Mutating a nanobody against a Plesiomonas PilZ domain-containing protein

The surface this nanobody covers on its target, a PilZ domain-containing protein from Plesiomonas, mixes charge with hydrophobic patches. It includes a helix bearing acidic and aliphatic side chains, a second helical region offering arginines, and an N-terminal loop with a pair of phenylalanines.

Target sequence: MEQAQFFSVHQHLSVNIIPLRADETLPDDARFDEEIPLPFRIAAETAHLDISSIRSLRNIGSAADDLMGFLRIQQQKIDLVVNYILAQEDQPHLRHLTHSFSAGGFSYFADTPPASGSIMRIKLFLSQPAAAVYAYGEVSEVSIEDGRPLVQIRFIRLRDKDQDLLIRAALHEQQQQLKQRAELRVKD

Starting nanobody: EVQLVESGGGLVQPGGSLRLSCAASGFTFSDHAMSWVRQAPGKGLEWIGRISSDGYTIYNPSLESLVTISRDNSKNTLYLQMNSLRAEDTATYYCARHHGSYYVSGGLFGMDVWGQGTTVTVSS

Co-folded model of the target and the binder:
């Protein structure tokens, strides 16, 4: 069964890319789970408590609109704190910007691209939801885009809950891009 | 052998409801996220939603109000509840297993095992 690139978006997210040392090996599932930074675990749990995921609240009606607005503001406050905590895990000397991402991987431009098949440790920082993903990826392809090397990374170790976060981040951005295009058409 | 078998499809009138089942065998069902995907005649694949191993769900926004995905890990079974069905919901419905703790390339979004599908026809 063939399918299109679900949840792939062009968005510039901060990502730390850390090549494995020669004496390092890819962890098994248990060791991988232990490697995940505590702030990333906290952010993922916080994101899964999102009030918008509670479907019964969507049918309350207009009388509850002020309450829902207030709850949304409280969620935004929590997101700010979570993002501050996550910033401690961001290492500027390892930082790149994604060209695109999906639930299966991401692309980024590199002046000195790694060899195809290289294994990387990855910290990908999401804007919505307020979370970050710790993963291992493999360089699957290096191509030339606009005269610059474009590196494709596919995830090869990724927690189930973090795949959920990537899907949510991609859907959010797709919806924002469609909404923005619709608003531009109205201005015509 | 790893297998997914969908059932519960058939003919239903507009406005009706239908519950599809997907029986899983040959692997540890509770370790895997699962998805429902549909394909209308002559159309491409449309992703319906995903349920994680612990029950967290994410839906295609265009379908979110119409569908509910659930799982029963003790019975190795995935479910799709569809309500207020319309003619445009006529399609073959597939369940798919996601890779366990890793994800291979965005092309297939980590879905490695697919069922044969069950056909739902909505007509008066």
């Amino acid at each position: 069964m063939e399918q299109a690139q679900f949840f792939s978006v062009h968005q510039h997210l901060s990502v730390n890319i850390i090549p494995l040392r020669a004496d390092e090996t890819l962890p098994d599932d248990a060791r991988f789970d232990e490697e995940i930074p505590l702030p990333f675990r906290i952010a993922a749990e916080t994101a899964h408590l999102d009030i918008s995921s509670i479907r019964s609240l969507r049918n309350i009606g207009s009388a509850a609109d002020d309450l829902m607005g207030f709850l949304r503001i409280q969620q935004q406050k929590i997101d700010l704190v979570v993002n501050y905590i996550l910033a401690q895990e961001d290492q500027p000397h390892l930082r790149h910007l994604t060209h695109s991402f999906s639930a299966g991987g991401f692309s980024y431009f590199a002046d000195t691209p790694p060899a195809s098949g290289s294994i990387m440790r990855i910290k990908l920082f999401l804007s919505q939801p307020a979370a970050a993903v710790y993963a291992y990826g493999e360089v699957s392809e290096v191509s030339i885009e606009d005269g610059r090397p474009l590196v494709q990374i596919r995830f090869i170790r990724l927690r189930d809950k973090d795949q959920d976060l990537l899907i949510r981040a991609a859907l959010h951005e797709q919806q924002q891009q469609l909404k923005q295009r619709a608003e531009l058409r109205v201005k015509d | 052998e790893v297998q997914l078998v969908e059932s519960g499809g058939g003919l239903v009138q507009p406005g009706g409801s239908l519950r599809l089942s997907c029986a899983a065998s040959g692997f540890t069902f509770s370790d895997h996220a699962m998805s429902w995907v549909r394909q209308a005649p002559g159309k491409g694949l449309e992703w319906i939603g995903r349920i994680s191993s612990d029950g967290y769900t994410i839906y295609n926004p265009s379908l979110e109000s119409l569908v509910t995905i659930s799982r029963d890990n003790s019975k190795n079974t995935l479910y799709l509840q569809m309500n207020s069905l319309r003619a445009e919901d006529t399609a073959t419905y597939y369940c798919a297993r996601h890779h366990g703790s890793y994800y291979v390339s965005g092309g297939l979004f980590g879905m490695d095992v697919w069922g044969q599908g069950t056909t739902v026809t909505v007509s008066s």

Numbering runs sequentially along each chain and follows no antibody scheme. All structures and binding changes here are computed predictions, not experimental observations. Each design is made from, and compared with, the best one so far, called the baseline.

1. Is F109R predicted to give a better binder, a worse one, or an equivalent one? A worse one. In the baseline, Phe109 of CDR3 rests against the target's N-terminal loop, from Gln3 to Phe7. The variant cannot be placed reliably, but a charged arginine is probably a poor substitute for a ring beside the target's phenylalanines.

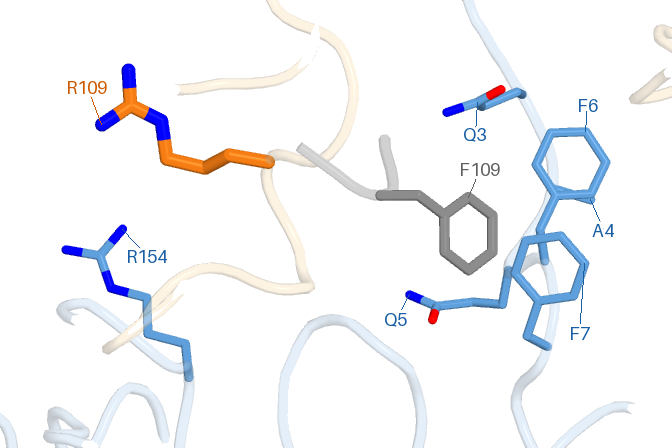
F109R laid onto the baseline pose near target Phe6 and Phe7, with the old side chain gray, the new one orange and target residues blue. Each close-up shows one of several predicted models, with close polar atoms joined by dashes; the discussion ignores those that don't recur across predictions.

2. With R50S, Y103W and V104D, is the nanobody expected to hold the target as well as before? No, less well. Arg50 of CDR2 forms salt bridges with target Asp160 and Asp164 and a hydrogen bond to Gln163, while the two CDR3 residues only graze the target. Losing the arginine is a plausible cause, though the mutations come together and the new pose is uncertain.

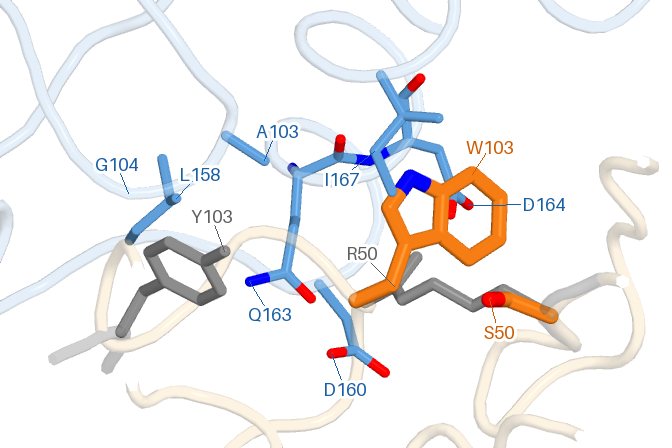
R50S and Y103W laid onto the baseline pose, with target Leu158, Asp160, Gln163 and Asp164.

3. For R50L, which way does predicted binding move? Downward. This design isolates the binder's Arg50. Leucine might preserve its packing against target Ile167, but offers no charge or side-chain hydrogen bond to the acidic patch. No dependable pose emerges, so the need for that polar chemistry is an inference.

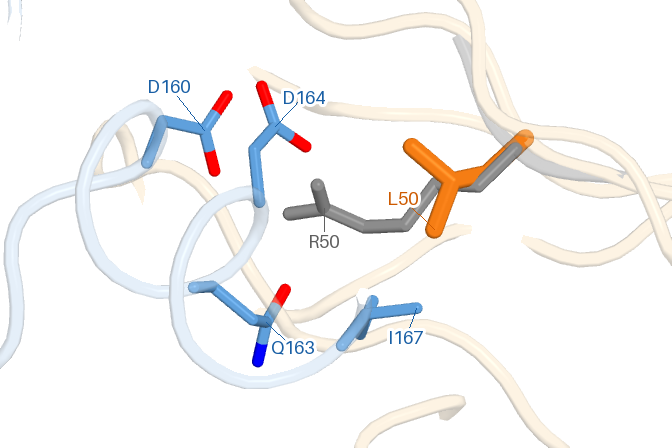
R50L laid onto the baseline pose among target Asp160, Gln163, Asp164 and Ile167.

4. What do S53N, Y56Q and G106H do to predicted affinity? They lower it. In CDR2, the Ser53 backbone hydrogen-bonds to target Asp160, and Tyr56 lies against target His48 and Arg168. Gly106 of CDR3 has no lasting contact. Removing the ring or crowding the glycine's position could each hurt, but the variant's placement is unresolved and no mutation can be singled out.

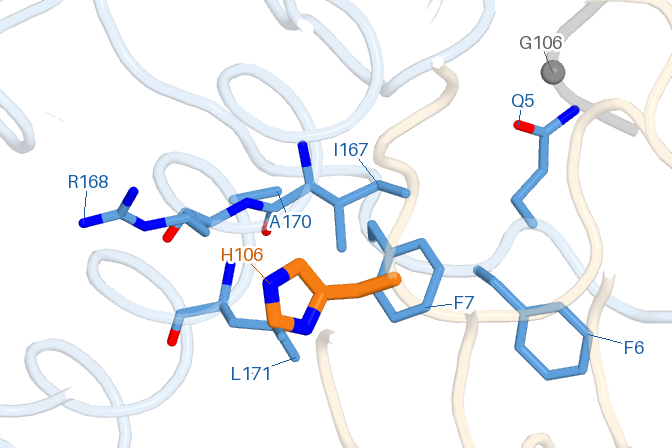
G106H laid onto the baseline pose, with target Phe6, Phe7, Ile167 and Leu171.

5. Do A33N, V104Y and L108Q make a better, worse or equivalent binder in the prediction? A worse one. Ala33 of CDR1 brushes target Asp160, while Val104 and Leu108 of CDR3 skim the target near Phe155 and Gln3, respectively. With no trustworthy new pose, these faint contacts do not explain the loss.

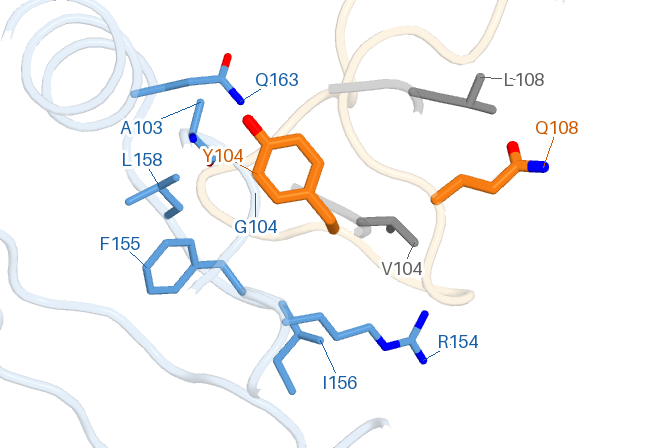
V104Y and L108Q laid onto the baseline pose, with target Arg154, Phe155, Ile156 and Leu158.

6. Is a design with Y59V, Y103D and M111Q predicted to hold on as well as before? Yes, about as well, and the baseline stays. In CDR2, Val59 gives up the tyrosine's hydrogen bond and packing with target Arg55. In CDR3, Asp103 gains a salt bridge to target Arg157, neighbouring Tyr102 picks up backbone hydrogen bonds, and position 111 still has no steady contact. Gains and losses may cancel.

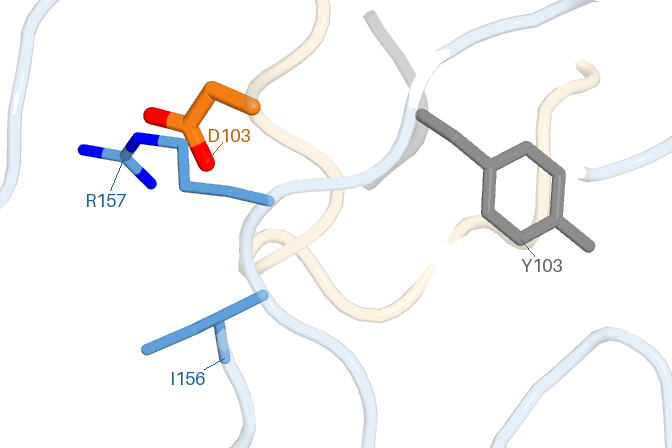
Y103D beside target Ile156 and Arg157, with the old binder laid onto the new pose.

7. In which direction does S53A shift computed binding? Downward. The binder's Ser53 bonds to target Asp160 through its backbone, which alanine also has, so that contact alone does not explain the result. The hydroxyl may help shape CDR2, but there is no reliable pose to check.

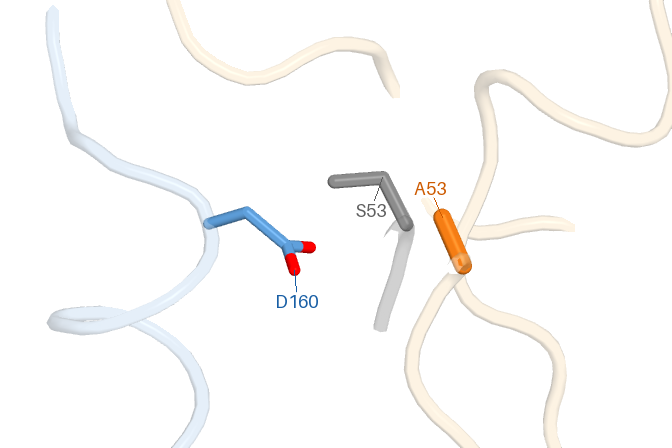
S53A beside target Asp160.

8. What does S101R do to predicted affinity? It raises it greatly, and this design becomes the baseline. Ser101 of CDR3 only grazes target Asp29 and the stretch from Arg157 to Arg159. Arg101 makes a backbone-to-backbone hydrogen bond with target Asp160. Since the new bond does not use the side chain, arginine may act by seating the loop better, perhaps helped by the acidic surroundings.

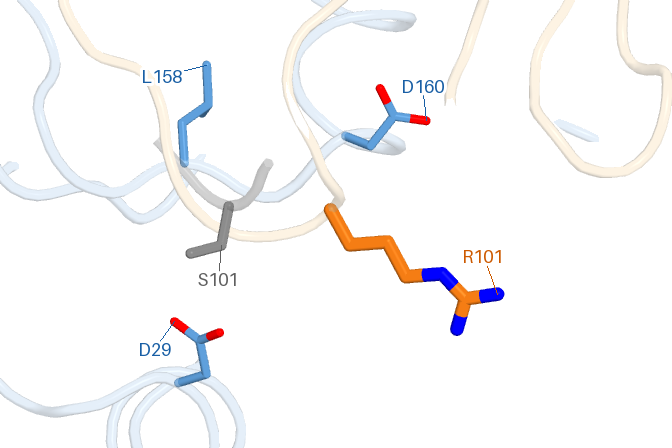
S101R with target Asp29, Leu158 and Asp160.

9. Taken together, are Y56H, Y102K and F109Q predicted to make binding better, worse or equivalent? Far worse. In the baseline, Tyr102 of CDR3 nestles against target Asp29, Phe32, Asp33 and Arg159, hydrogen-bonding to Asp33. The binder's Tyr56 bonds to target Arg168, and its Phe109 meets target Phe6 and Phe7. Replacing these large rings probably strips packing from separate patches, though the variant has no clear pose and their shares are unknown.

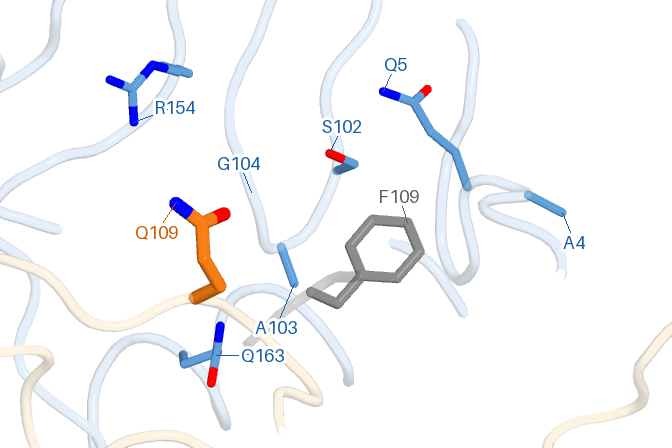
F109Q laid onto the baseline pose, with target Ala4, Gln5, Arg154 and Gln163.

10. With S52N, H98N and V104T, does the modelled nanobody keep its hold? No, it holds on far less well. Ser52 of CDR2 lightly touches target Asp160 and Asp164, while His98 and Val104 of CDR3 just reach target Gln163 and Ile156, respectively. Such slight contacts do not account for so large a drop, and the variant cannot be positioned with confidence.

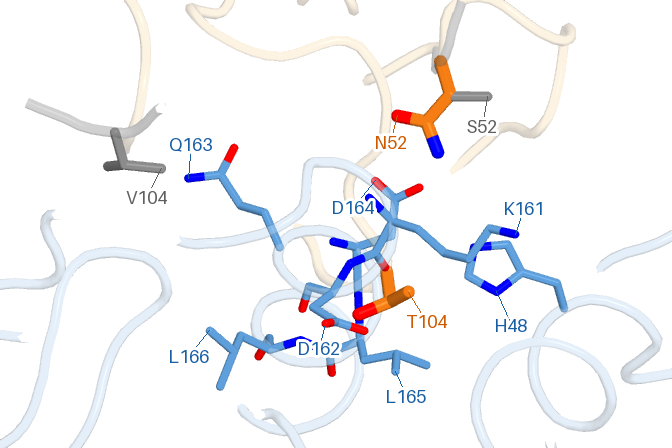
S52N and V104T laid onto the baseline pose, with target His48, Lys161, Gln163 and Asp164.

11. For G107D, which way does predicted binding go? Down. Gly107 of CDR3 has no steady partner, and aspartate only brushes target Gln3. Elsewhere, the binder's Arg101 gains packing against target Asp29, while framework Thr68 loses its hydrogen bond to target Arg55. That loss, or reduced loop flexibility, may contribute.

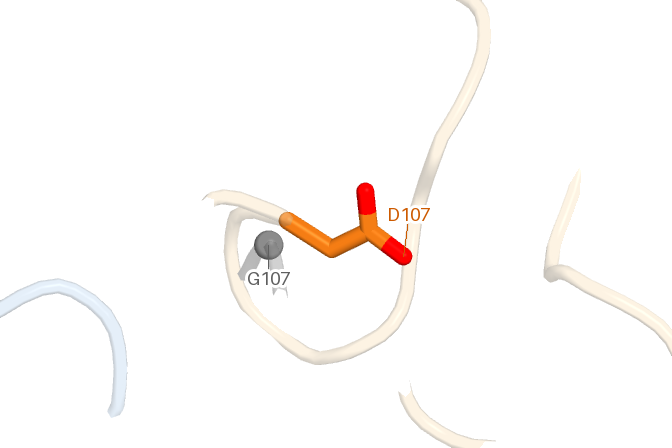
G107D, with no target residue close enough to be drawn.

12. What do G55D, H98Y and Y103R do to computed affinity? They raise it, and all three join Arg101 in the baseline. In CDR3, Tyr98 packs against target Gln163, which histidine hardly reaches. Arg103 replaces light contacts with a salt bridge to target Asp29, and lies against target Arg157 despite their like charges. Asp55 of CDR2 makes no steady contact. Elsewhere, the binder's Asp54 pairs with target Lys161 and its Val104 settles onto target Phe155 and Ile156, while its Arg50 loses the salt bridge to target Asp160. A closer CDR3 fit may explain the gain, but credit belongs to the set.

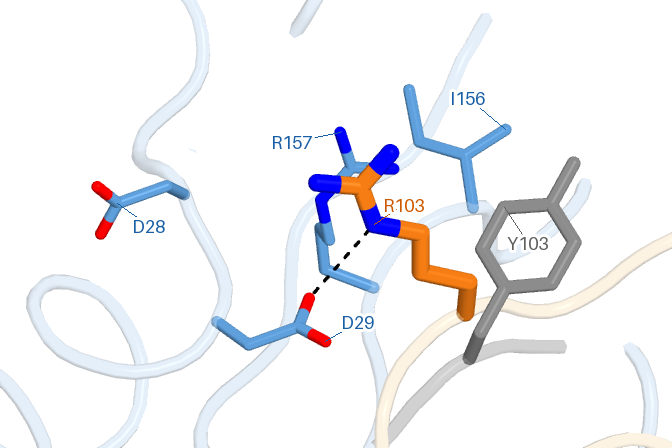
Y103R with target Asp28, Asp29, Ile156 and Arg157.

13. Are D31E, T57L and G107D expected to give a better, worse or equivalent binder? An equivalent one, so they are not kept. Positions 31 in CDR1 and 57 in CDR2 have no steady contact before or after, and Asp107 again grazes target Gln3. Added packing, including binder Pro61 on target Leu171 and binder Leu108 on target Phe6, may offset the cost G107D carries alone.

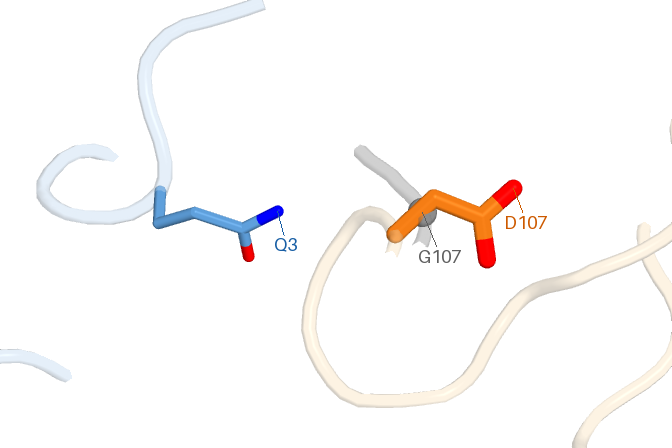
G107D near target Gln3.

14. Is V104L predicted to hold the target as well as the baseline does? No, far less well. Val104 of CDR3 fits against target Phe155, Ile156 and Leu158, and its backbone hydrogen-bonds to that of Ile156. Leucine still touches Phe155 and Leu158 but loses both the packing and the bond with Ile156. Valine's compact, beta-branched shape probably suits pairing with this strand, whereas the longer leucine may push the backbones apart.

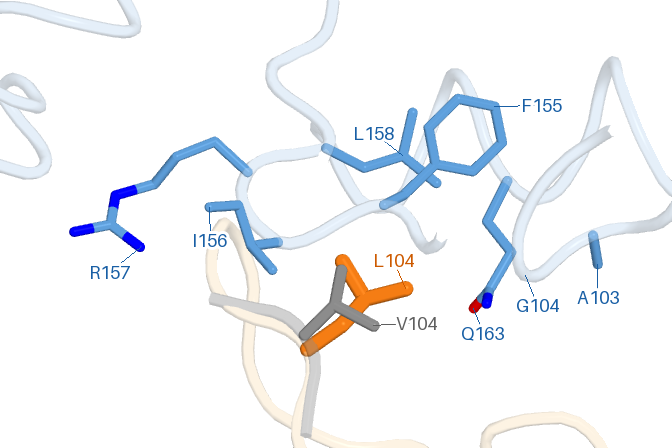
V104L with target Phe155, Ile156, Arg157 and Leu158.

15. Which way do R50H, I58H and Y59R move predicted binding? Sharply downward. These CDR2 positions all meet target helices: Arg50 forms a salt bridge with Asp164, Ile58 rests on Asp164, Ile167 and Arg168, and Tyr59 lies against Arg55. Histidine lacks arginine's reach and dependable charge and is more polar than isoleucine, while the new Arg59 could repel target Arg55. Without a credible pose, these remain possibilities.

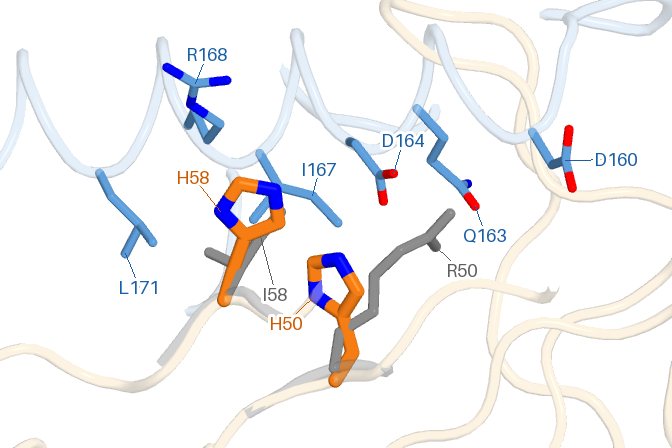
R50H and I58H laid onto the baseline pose, with target Asp160, Asp164, Ile167 and Arg168.

The best design overall is design 12, which carries G55D, H98Y, S101R and Y103R. It is predicted to bind far better than the starting nanobody, and its interface is modelled with moderate confidence.

Final sequence: EVQLVESGGGLVQPGGSLRLSCAASGFTFSDHAMSWVRQAPGKGLEWIGRISSDDYTIYNPSLESLVTISRDNSKNTLYLQMNSLRAEDTATYYCARYHGRYRVSGGLFGMDVWGQGTTVTVSS

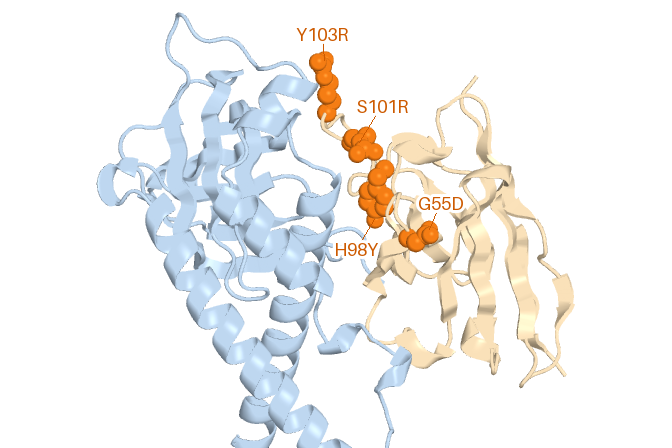
The whole final complex, with the target pale blue, the binder pale orange and side chains that differ from the start as orange spheres.

The predictions favor a binder that meets the target's acidic helix with a long, positive side chain at position 50, flanked by aromatic Tyr56 and aliphatic Ile58, with serine kept at 53. Against target Phe6 and Phe7, they favor an aromatic ring at binder position 109, alongside framework Trp47.

In CDR3, they favor arginine at 101, the only gain traced to a single mutation, and valine at 104, both making backbone hydrogen bonds to the target. Between them, Tyr102 covers the patch around target Phe32. The binder's Asp55, Tyr98 and Arg103 are favored as a group, and either charge at 103 can find a partner. The changes to avoid, by these predictions, are shortening or neutralizing Arg50, trading Phe109 for a polar side chain, lengthening Val104 to leucine, and introducing Asp107 alone. Lightly touching positions also call for care, since changing several together can cost much predicted affinity.